# Designing a minibinder against a Pseudomonas DUF3757 domain-containing protein

Target sequence: MQKTLAASLAILTLALMGHAYGQDPVTIATCPAKDTITQEQMSDGGYSYKASGPAGGTWTGENEAATADYLQAVTFTSATYKDSTKAVICDYEGSGDAGIRLVLKAFQNWQAAQGTDWNGSSCENSVVNQCAFAYSTLAPAQ

Starting binder: PPPPLRRLLRRFKSRRRRRRFLRRLFRRIPLLRRVVFLLRRQGIKPGNVPASIIQQALAQIAQQSGKDYSRKQLKNFFRKLKAILQ

Here is the predicted structure of the unmutated complex.
Amino acid sequence: MQKTLAASLAILTLALMGHAYGQDPVTIATCPAKDTITQEQMSDGGYSYKASGPAGGTWTGENEAATADYLQAVTFTSATYKDSTKAVICDYEGSGDAGIRLVLKAFQNWQAAQGTDWNGSSCENSVVNQCAFAYSTLAPAQ
Amino acid sequence: PPPPLRRLLRRFKSRRRRRRFLRRLFRRIPLLRRVVFLLRRQGIKPGNVPASIIQQALAQIAQQSGKDYSRKQLKNFFRKLKAILQ
Repeated sequence: MQKTLAASLAILTLALMGHAYGQDPVTIATCPAKDTITQEQMSDGGYSYKASGPAGGTWTGENEAATADYLQAVTFTSATYKDSTKAVICDYEGSGDAGIRLVLKAFQNWQAAQGTDWNGSSCENSVVNQCAFAYSTLAPAQ
Repeated sequence: PPPPLRRLLRRFKSRRRRRRFLRRLFRRIPLLRRVVFLLRRQGIKPGNVPASIIQQALAQIAQQSGKDYSRKQLKNFFRKLKAILQ
């Protein structure tokens, strides 16, 4: 709750600054900060991960090969936009095999936020705000 | 750190223990079994399977899964598949 509330306040502030005349409202979002990610051991081993996302969505991912220490060991490294599913993909990596990937799909009208490290659909940076993006709405899951 | 999977698999004293370990691994990571099954259907027996064949099969199965596996995850799966098939 605490970290997601702070992220929500920052998202609202960025959206207001990015609002343009005569356009539909846009919202600024980032990949979740590492310390907001929770993990749960899966029944056959490995871990699932989730974090609260924008517009009531949930960032989710699984790593069947993970051990409990992966979450502590990783830092944010990159974000990717995948147009085929309109997904934002967030990668967190550490040494060796340590890695977590979170995905949230169906961002409508995705764009890189101004002044970020996006290069086309890819953004490599250790700071989630440097991979901020804009979108108009998050379509409901079907 | 745990030994590489290939070295661990060579250390099993019996085929029964090795099969139980592999069954558990395939339950944990079902994608690995799907790759092995695909290759078997194509007439490719385990043992000395070229790395390029493993990579192509893994890429095909991962794509068919609809999951967005990361490069690190696929690299991990590839190493495990090499240990099983080579």

All structures here are predicted, and statements about binding rest on computed assessments of their interfaces, not on measurements.

## Round 1: D68E/Q73N

What happens when binder Asp68 is lengthened and Gln73 shortened?

Result: The pair is predicted to weaken binding greatly, and the binder's placement becomes uncertain. In the starting design, Asp68 forms a salt bridge with target Lys82, and Gln73 hydrogen-bonds to the backbone of target Glu62. Both contacts may depend on side-chain length, but either substitution could be responsible.

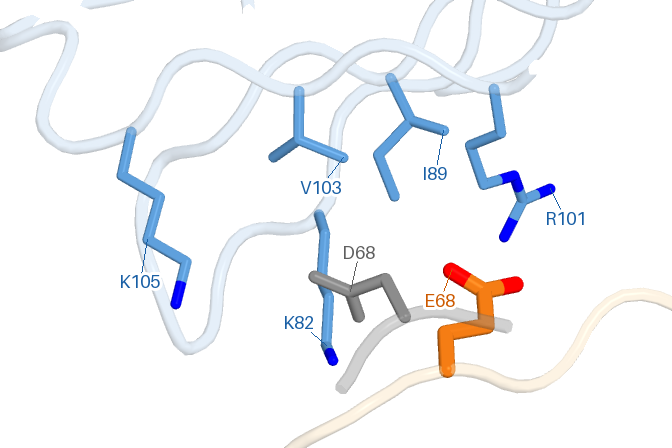
D68E overlaid on the earlier pose near Lys82 and Arg101, with the old side chain gray, the new one orange and target residues blue. The close-ups each come from a single predicted structure, whose polar contacts are dashed; only those that persist from model to model count as bonds in the text.

## Round 2: F77R

Can arginine replace Phe77 in the binder's fifth helix?

Result: Predicted binding weakens sharply. Phe77 only grazes target Glu64, and the variant has no reliable pose. That light contact hardly explains the loss, so the ring may also support the binder's fold.

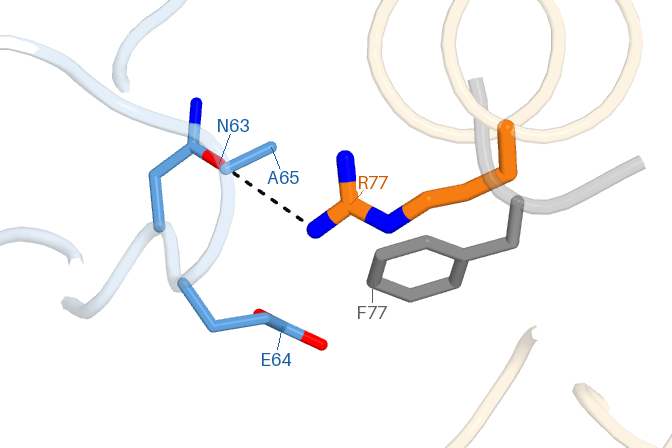
F77R beside target Asn63, Glu64 and Ala65.

## Round 3: S70G

What does removing the side chain of binder Ser70 do?

Result: S70G is predicted to strengthen binding and joins the current lead. Serine rests against target Arg101, which glycine scarcely reaches. Binder Arg71 gains a salt bridge with target Glu93, and Gln73 a hydrogen bond to target Glu64. Binder Lys67 and Tyr69 lose their bonds to Glu64, and Asp68 its backbone bond to Arg101. Glycine's flexibility may let the loop seat the following helix better.

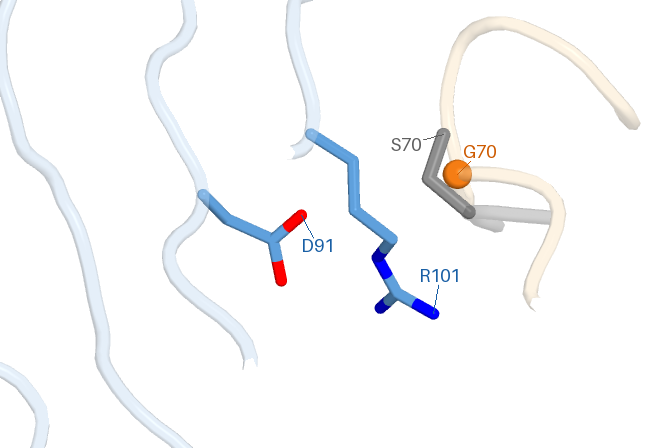
S70G with target Asp91 and Arg101.

## Round 4: R27M

Can methionine stand in for Arg27 in the binder's second helix?

Result: The model predicts much weaker binding and cannot place the binder dependably. Arg27 lies against target Asp44. Methionine is also long but uncharged, suggesting that attraction to this acid matters.

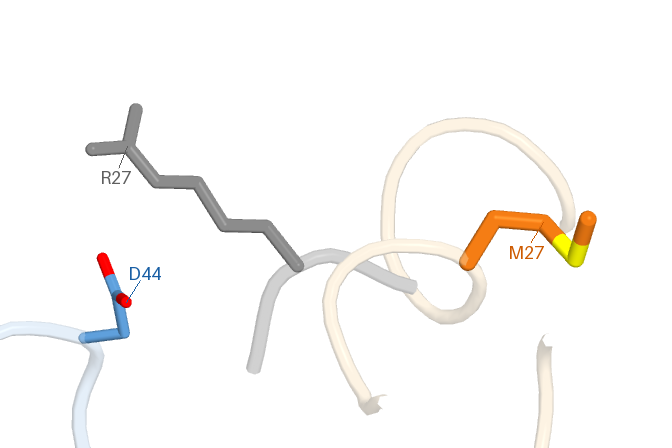
R27M overlaid on the earlier pose beside target Asp44.

## Round 5: R79P

How does proline fare at binder position 79?

Result: A large weakening of binding is predicted, with no trustworthy pose. Proline cannot reproduce the salt bridge from Arg79 to target Asp97, and it may also distort the fifth helix.

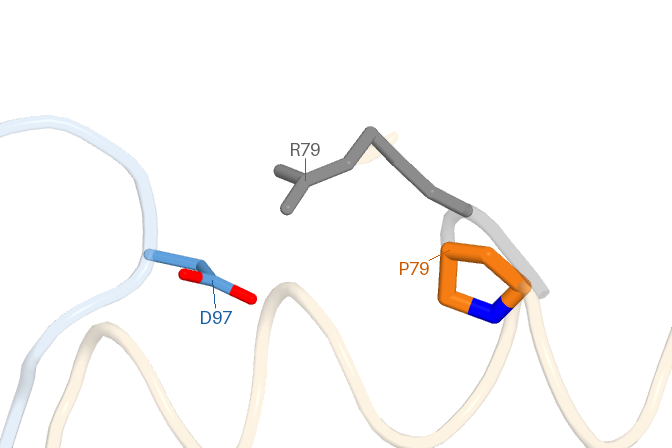
R79P near target Asp97.

## Round 6: N76R

What if binder Asn76 becomes arginine?

Result: This is predicted to weaken binding severely, leaving the pose unresolved. Asn76 hydrogen-bonds to target Asp97. A positive charge might seem a good partner, but arginine is perhaps too long for this spot.

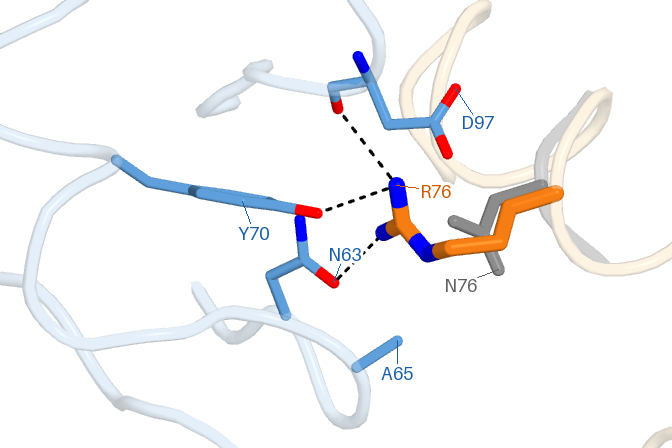
N76R among target Asn63, Ala65, Tyr70 and Asp97.

## Round 7: I44F/I53V

What follows from changing binder Ile44, in a loop, and Ile53, in the fourth helix?

Result: Together they are predicted to strengthen binding, and both enter the current lead, which keeps S70G. Neither position contacts the target consistently, before or after. Better packing within the binder is possible, but the contacts offer no explanation, and neither substitution can be credited alone.

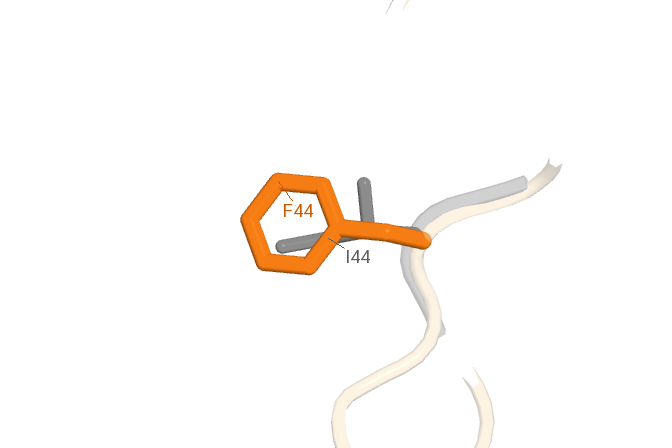
I44F, with no target residue close enough to show.

## Round 8: I29W/K72N

How does the binder respond to a bulkier residue 29 and a shorter, neutral residue 72?

Result: Modelled binding is far weaker, and no dependable pose emerges. In the current lead, Ile29 nestles against target Glu64 and Ala65. Lys72 lies along target Glu93 and Asp97 and hydrogen-bonds to the backbone at Gly94 and Gly96. Tryptophan could crowd its site, or asparagine could fall short of that loop.

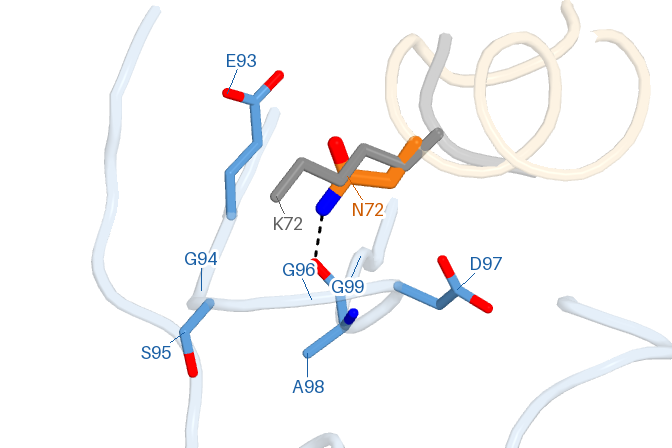
K72N beside the target segment from Glu93 to Gly99.

## Round 9: F77Q

Can neutral, polar glutamine replace binder Phe77?

Result: F77Q is predicted to weaken binding substantially. In the current lead the ring leans on target Glu64, while glutamine only brushes it. Binder Pro30 gains contact there, but Arg28 loses its hold on target Asp44, Gly45 and the Glu64 backbone. Taken with F77R, this suggests that a hydrophobic ring helps organize the binding face.

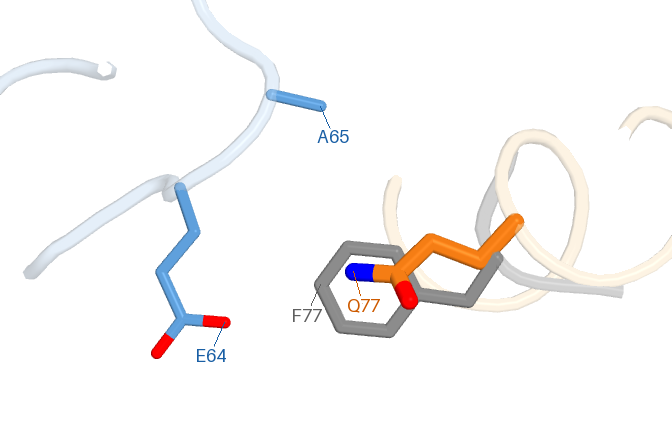
F77Q beside target Glu64 and Ala65.

## Round 10: D68W/Y69H

What do tryptophan and histidine do at binder loop positions 68 and 69?

Result: Binding is expected to weaken drastically, and the pose is uncertain. Asp68 pairs with target Lys82 and touches Ile89, while the Tyr69 backbone hydrogen-bonds to target Arg101. Trading the acid for a bulky ring is a plausible cause, though histidine may contribute.

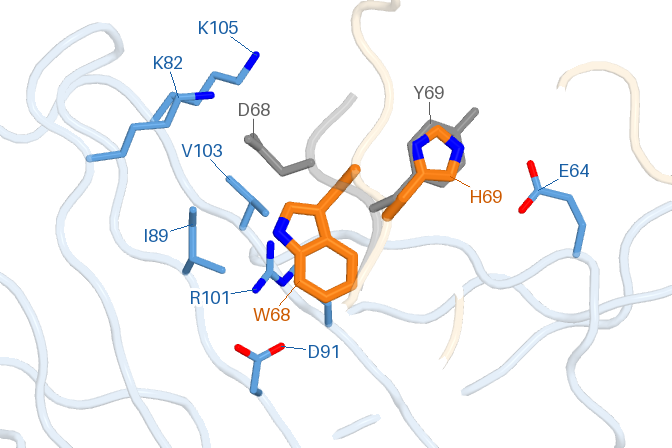
D68W/Y69H overlaid on the earlier pose near target Glu64, Lys82, Ile89 and Arg101.

## Round 11: I29V

What happens when binder Ile29 is trimmed by one carbon?

Result: Valine is predicted to weaken binding. Isoleucine sits against target Glu64 and Ala65, whereas valine just skims Glu64. Binder Gln73 also loses its bond to the target's Glu62 backbone. Isoleucine's extra bulk seems to fill useful space.

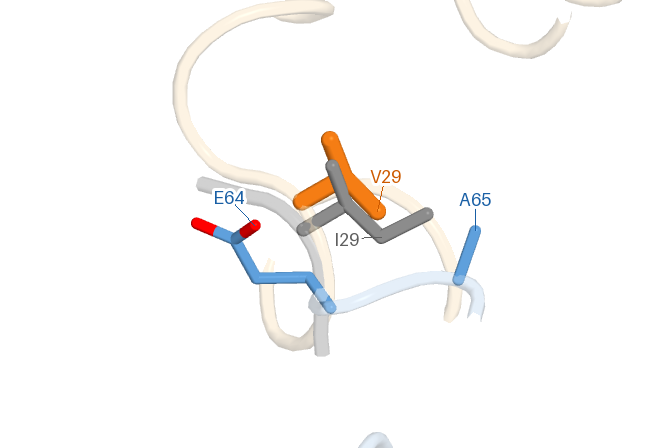
I29V next to target Glu64 and Ala65.

## Round 12: R27D/Y69L

What if binder residue 27 reverses charge and Tyr69 becomes leucine?

Result: The prediction is a major weakening of binding. Arg27 forms a salt bridge with target Asp44 in the current lead, but aspartate makes no lasting contact. Leu69 keeps the backbone bond to target Arg101. Binder Arg28 loses much of its grip, while Pro30 and Leu31 meet target Glu64. Charge repulsion would fit the R27M result, although Y69L cannot be cleared.

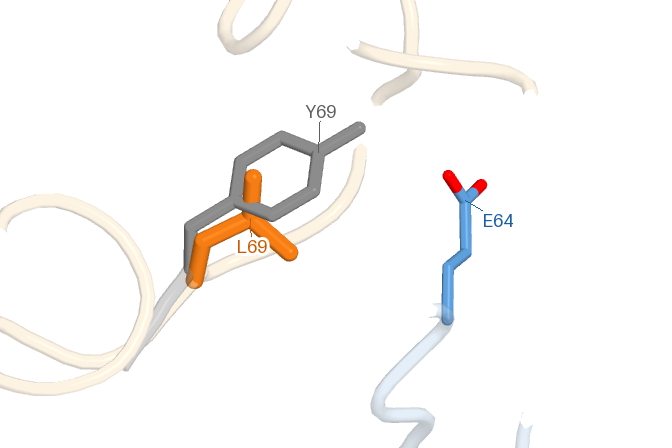
Y69L near target Glu64.

## Round 13: G70S/N76Q

How does restoring binder Ser70 while lengthening Asn76 work out?

Result: The combination is predicted to weaken binding. Ser70 rests on target Arg101 again, and several of the loop's original bonds return, but binder Arg71 loses its salt bridge with target Glu93. Gln76 touches target Asp97 without asparagine's hydrogen bond. Round 3 implicates serine, so glutamine's share is unclear.

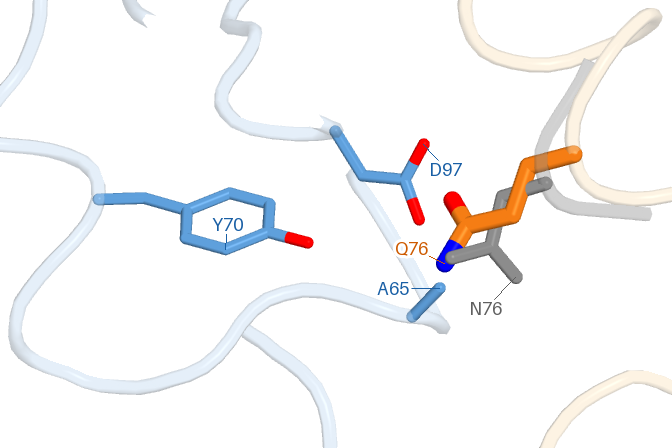
N76Q with target Ala65, Tyr70 and Asp97.

## Round 14: R28W/K72N

What comes of tryptophan at binder position 28 alongside asparagine at 72?

Result: Computed binding weakens steeply, with no settled placement. Arg28 lies across target Asp44 and Gly45 and hydrogen-bonds to the backbone at Glu64 and Ala66. Tryptophan probably cannot match that bonding, but Lys72's hold on the target's Gly94 loop is also at stake.

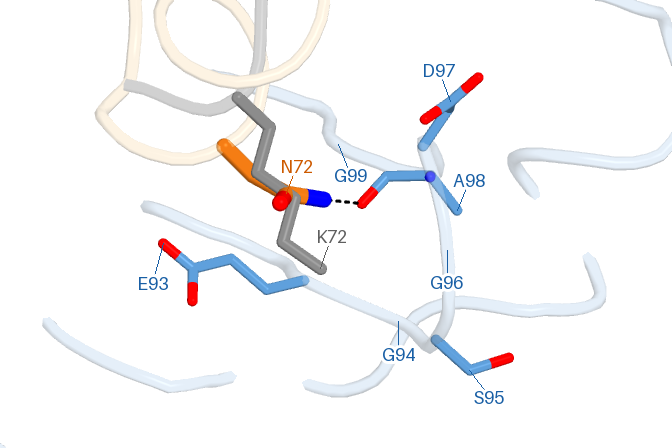
K72N facing target Glu93, Gly94, Gly96 and Asp97.

## Round 15: R79K

Can lysine take over from binder Arg79?

Result: Predicted binding is essentially unchanged, and the current lead keeps arginine. Lysine preserves the salt bridge with target Asp97, suggesting that either long, positive side chain will serve.

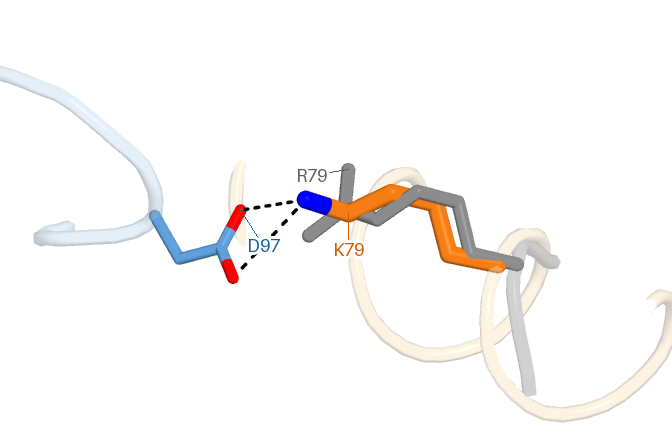
R79K beside target Asp97.

## Round 16: K72N/N76L

What happens with asparagine at binder position 72 and leucine at 76?

Result: These substitutions are predicted to weaken binding heavily. Asn72 bonds to the backbone of target Ala98, giving up lysine's bonds to Gly94 and Gly96. Leu76 touches target Ala65 and Asp97 but cannot hydrogen-bond through its side chain. Every variant with K72N fares badly, though it never appears alone.

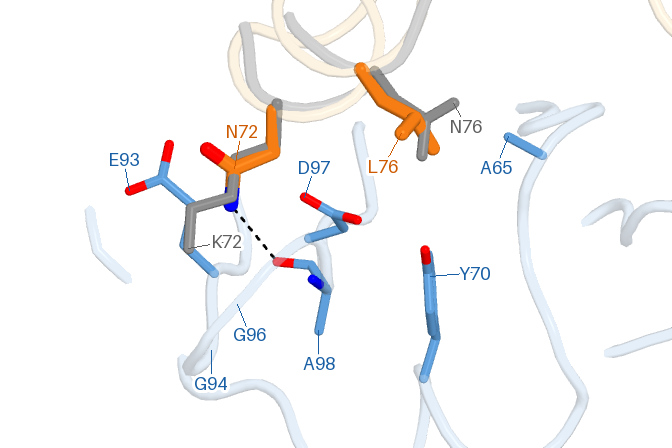
K72N/N76L near target Ala65, Gly94, Gly96, Asp97 and Ala98.

## Round 17: R28Y

Can tyrosine do the job of binder Arg28?

Result: Weaker binding is predicted. Tyrosine still covers target Asp44 and Gly45 but loses the backbone hydrogen bonds to Glu64 and Ala66. A new bond from binder Arg71 to target Ser78 apparently does not compensate. Arginine's hydrogen-bonding tip seems to matter beyond its bulk.

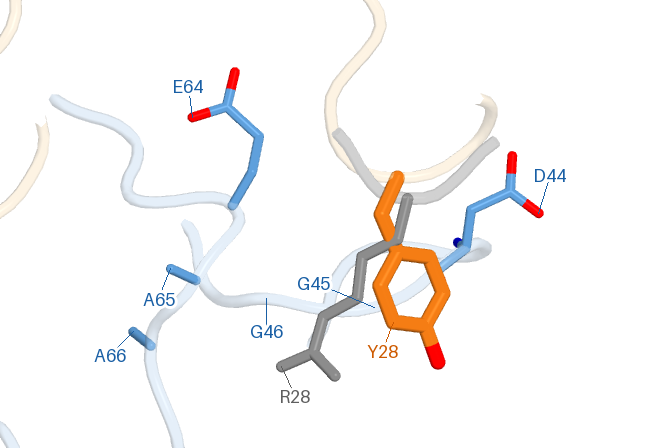
R28Y among target Asp44, Gly45, Glu64 and Ala66.

## The final design

The best design comes from round 7 and carries I44F/I53V/S70G. It is predicted to bind far more strongly than the starting binder, with a confidently modelled interface.

Final sequence: PPPPLRRLLRRFKSRRRRRRFLRRLFRRIPLLRRVVFLLRRQGFKPGNVPASVIQQALAQIAQQSGKDYGRKQLKNFFRKLKAILQ

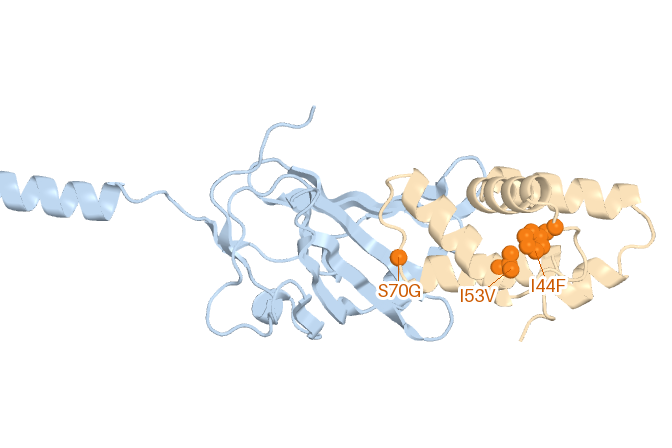
The final complex, with the target pale blue, the binder pale orange and the changed side chains as orange spheres.

## What this target wants

The predictions favor positive and hydrogen-bonding side chains facing the target's acids and exposed backbone. Binder Arg27 pairs with target Asp44, and Arg28 reaches the backbone at Glu64 and Ala66. From the fifth helix, Arg71 pairs with target Glu93, Lys72 holds the Gly94 loop, and Gln73 bonds to Glu62 and Glu64. Target Asp97 is best met by a compact amide at binder position 76 and arginine or lysine at 79.

Hydrophobic support comes from binder Ile29 and Phe77 beside target Glu64. In the binder's loop, the favored arrangement has Lys67 facing target Glu62, Asp68 facing Lys82, the Tyr69 backbone bonding to Arg101, and glycine at 70. Phe44 and Val53 are favored as a pair, away from the interface.

The predictions argue against losing the positive charge at binder position 27, an aromatic ring at 28, a smaller residue at 29, arginine at 76, polar residues at 77 and proline at 79. Changes at 68, 69, 72 and 73 also look risky, but that evidence comes only from paired substitutions.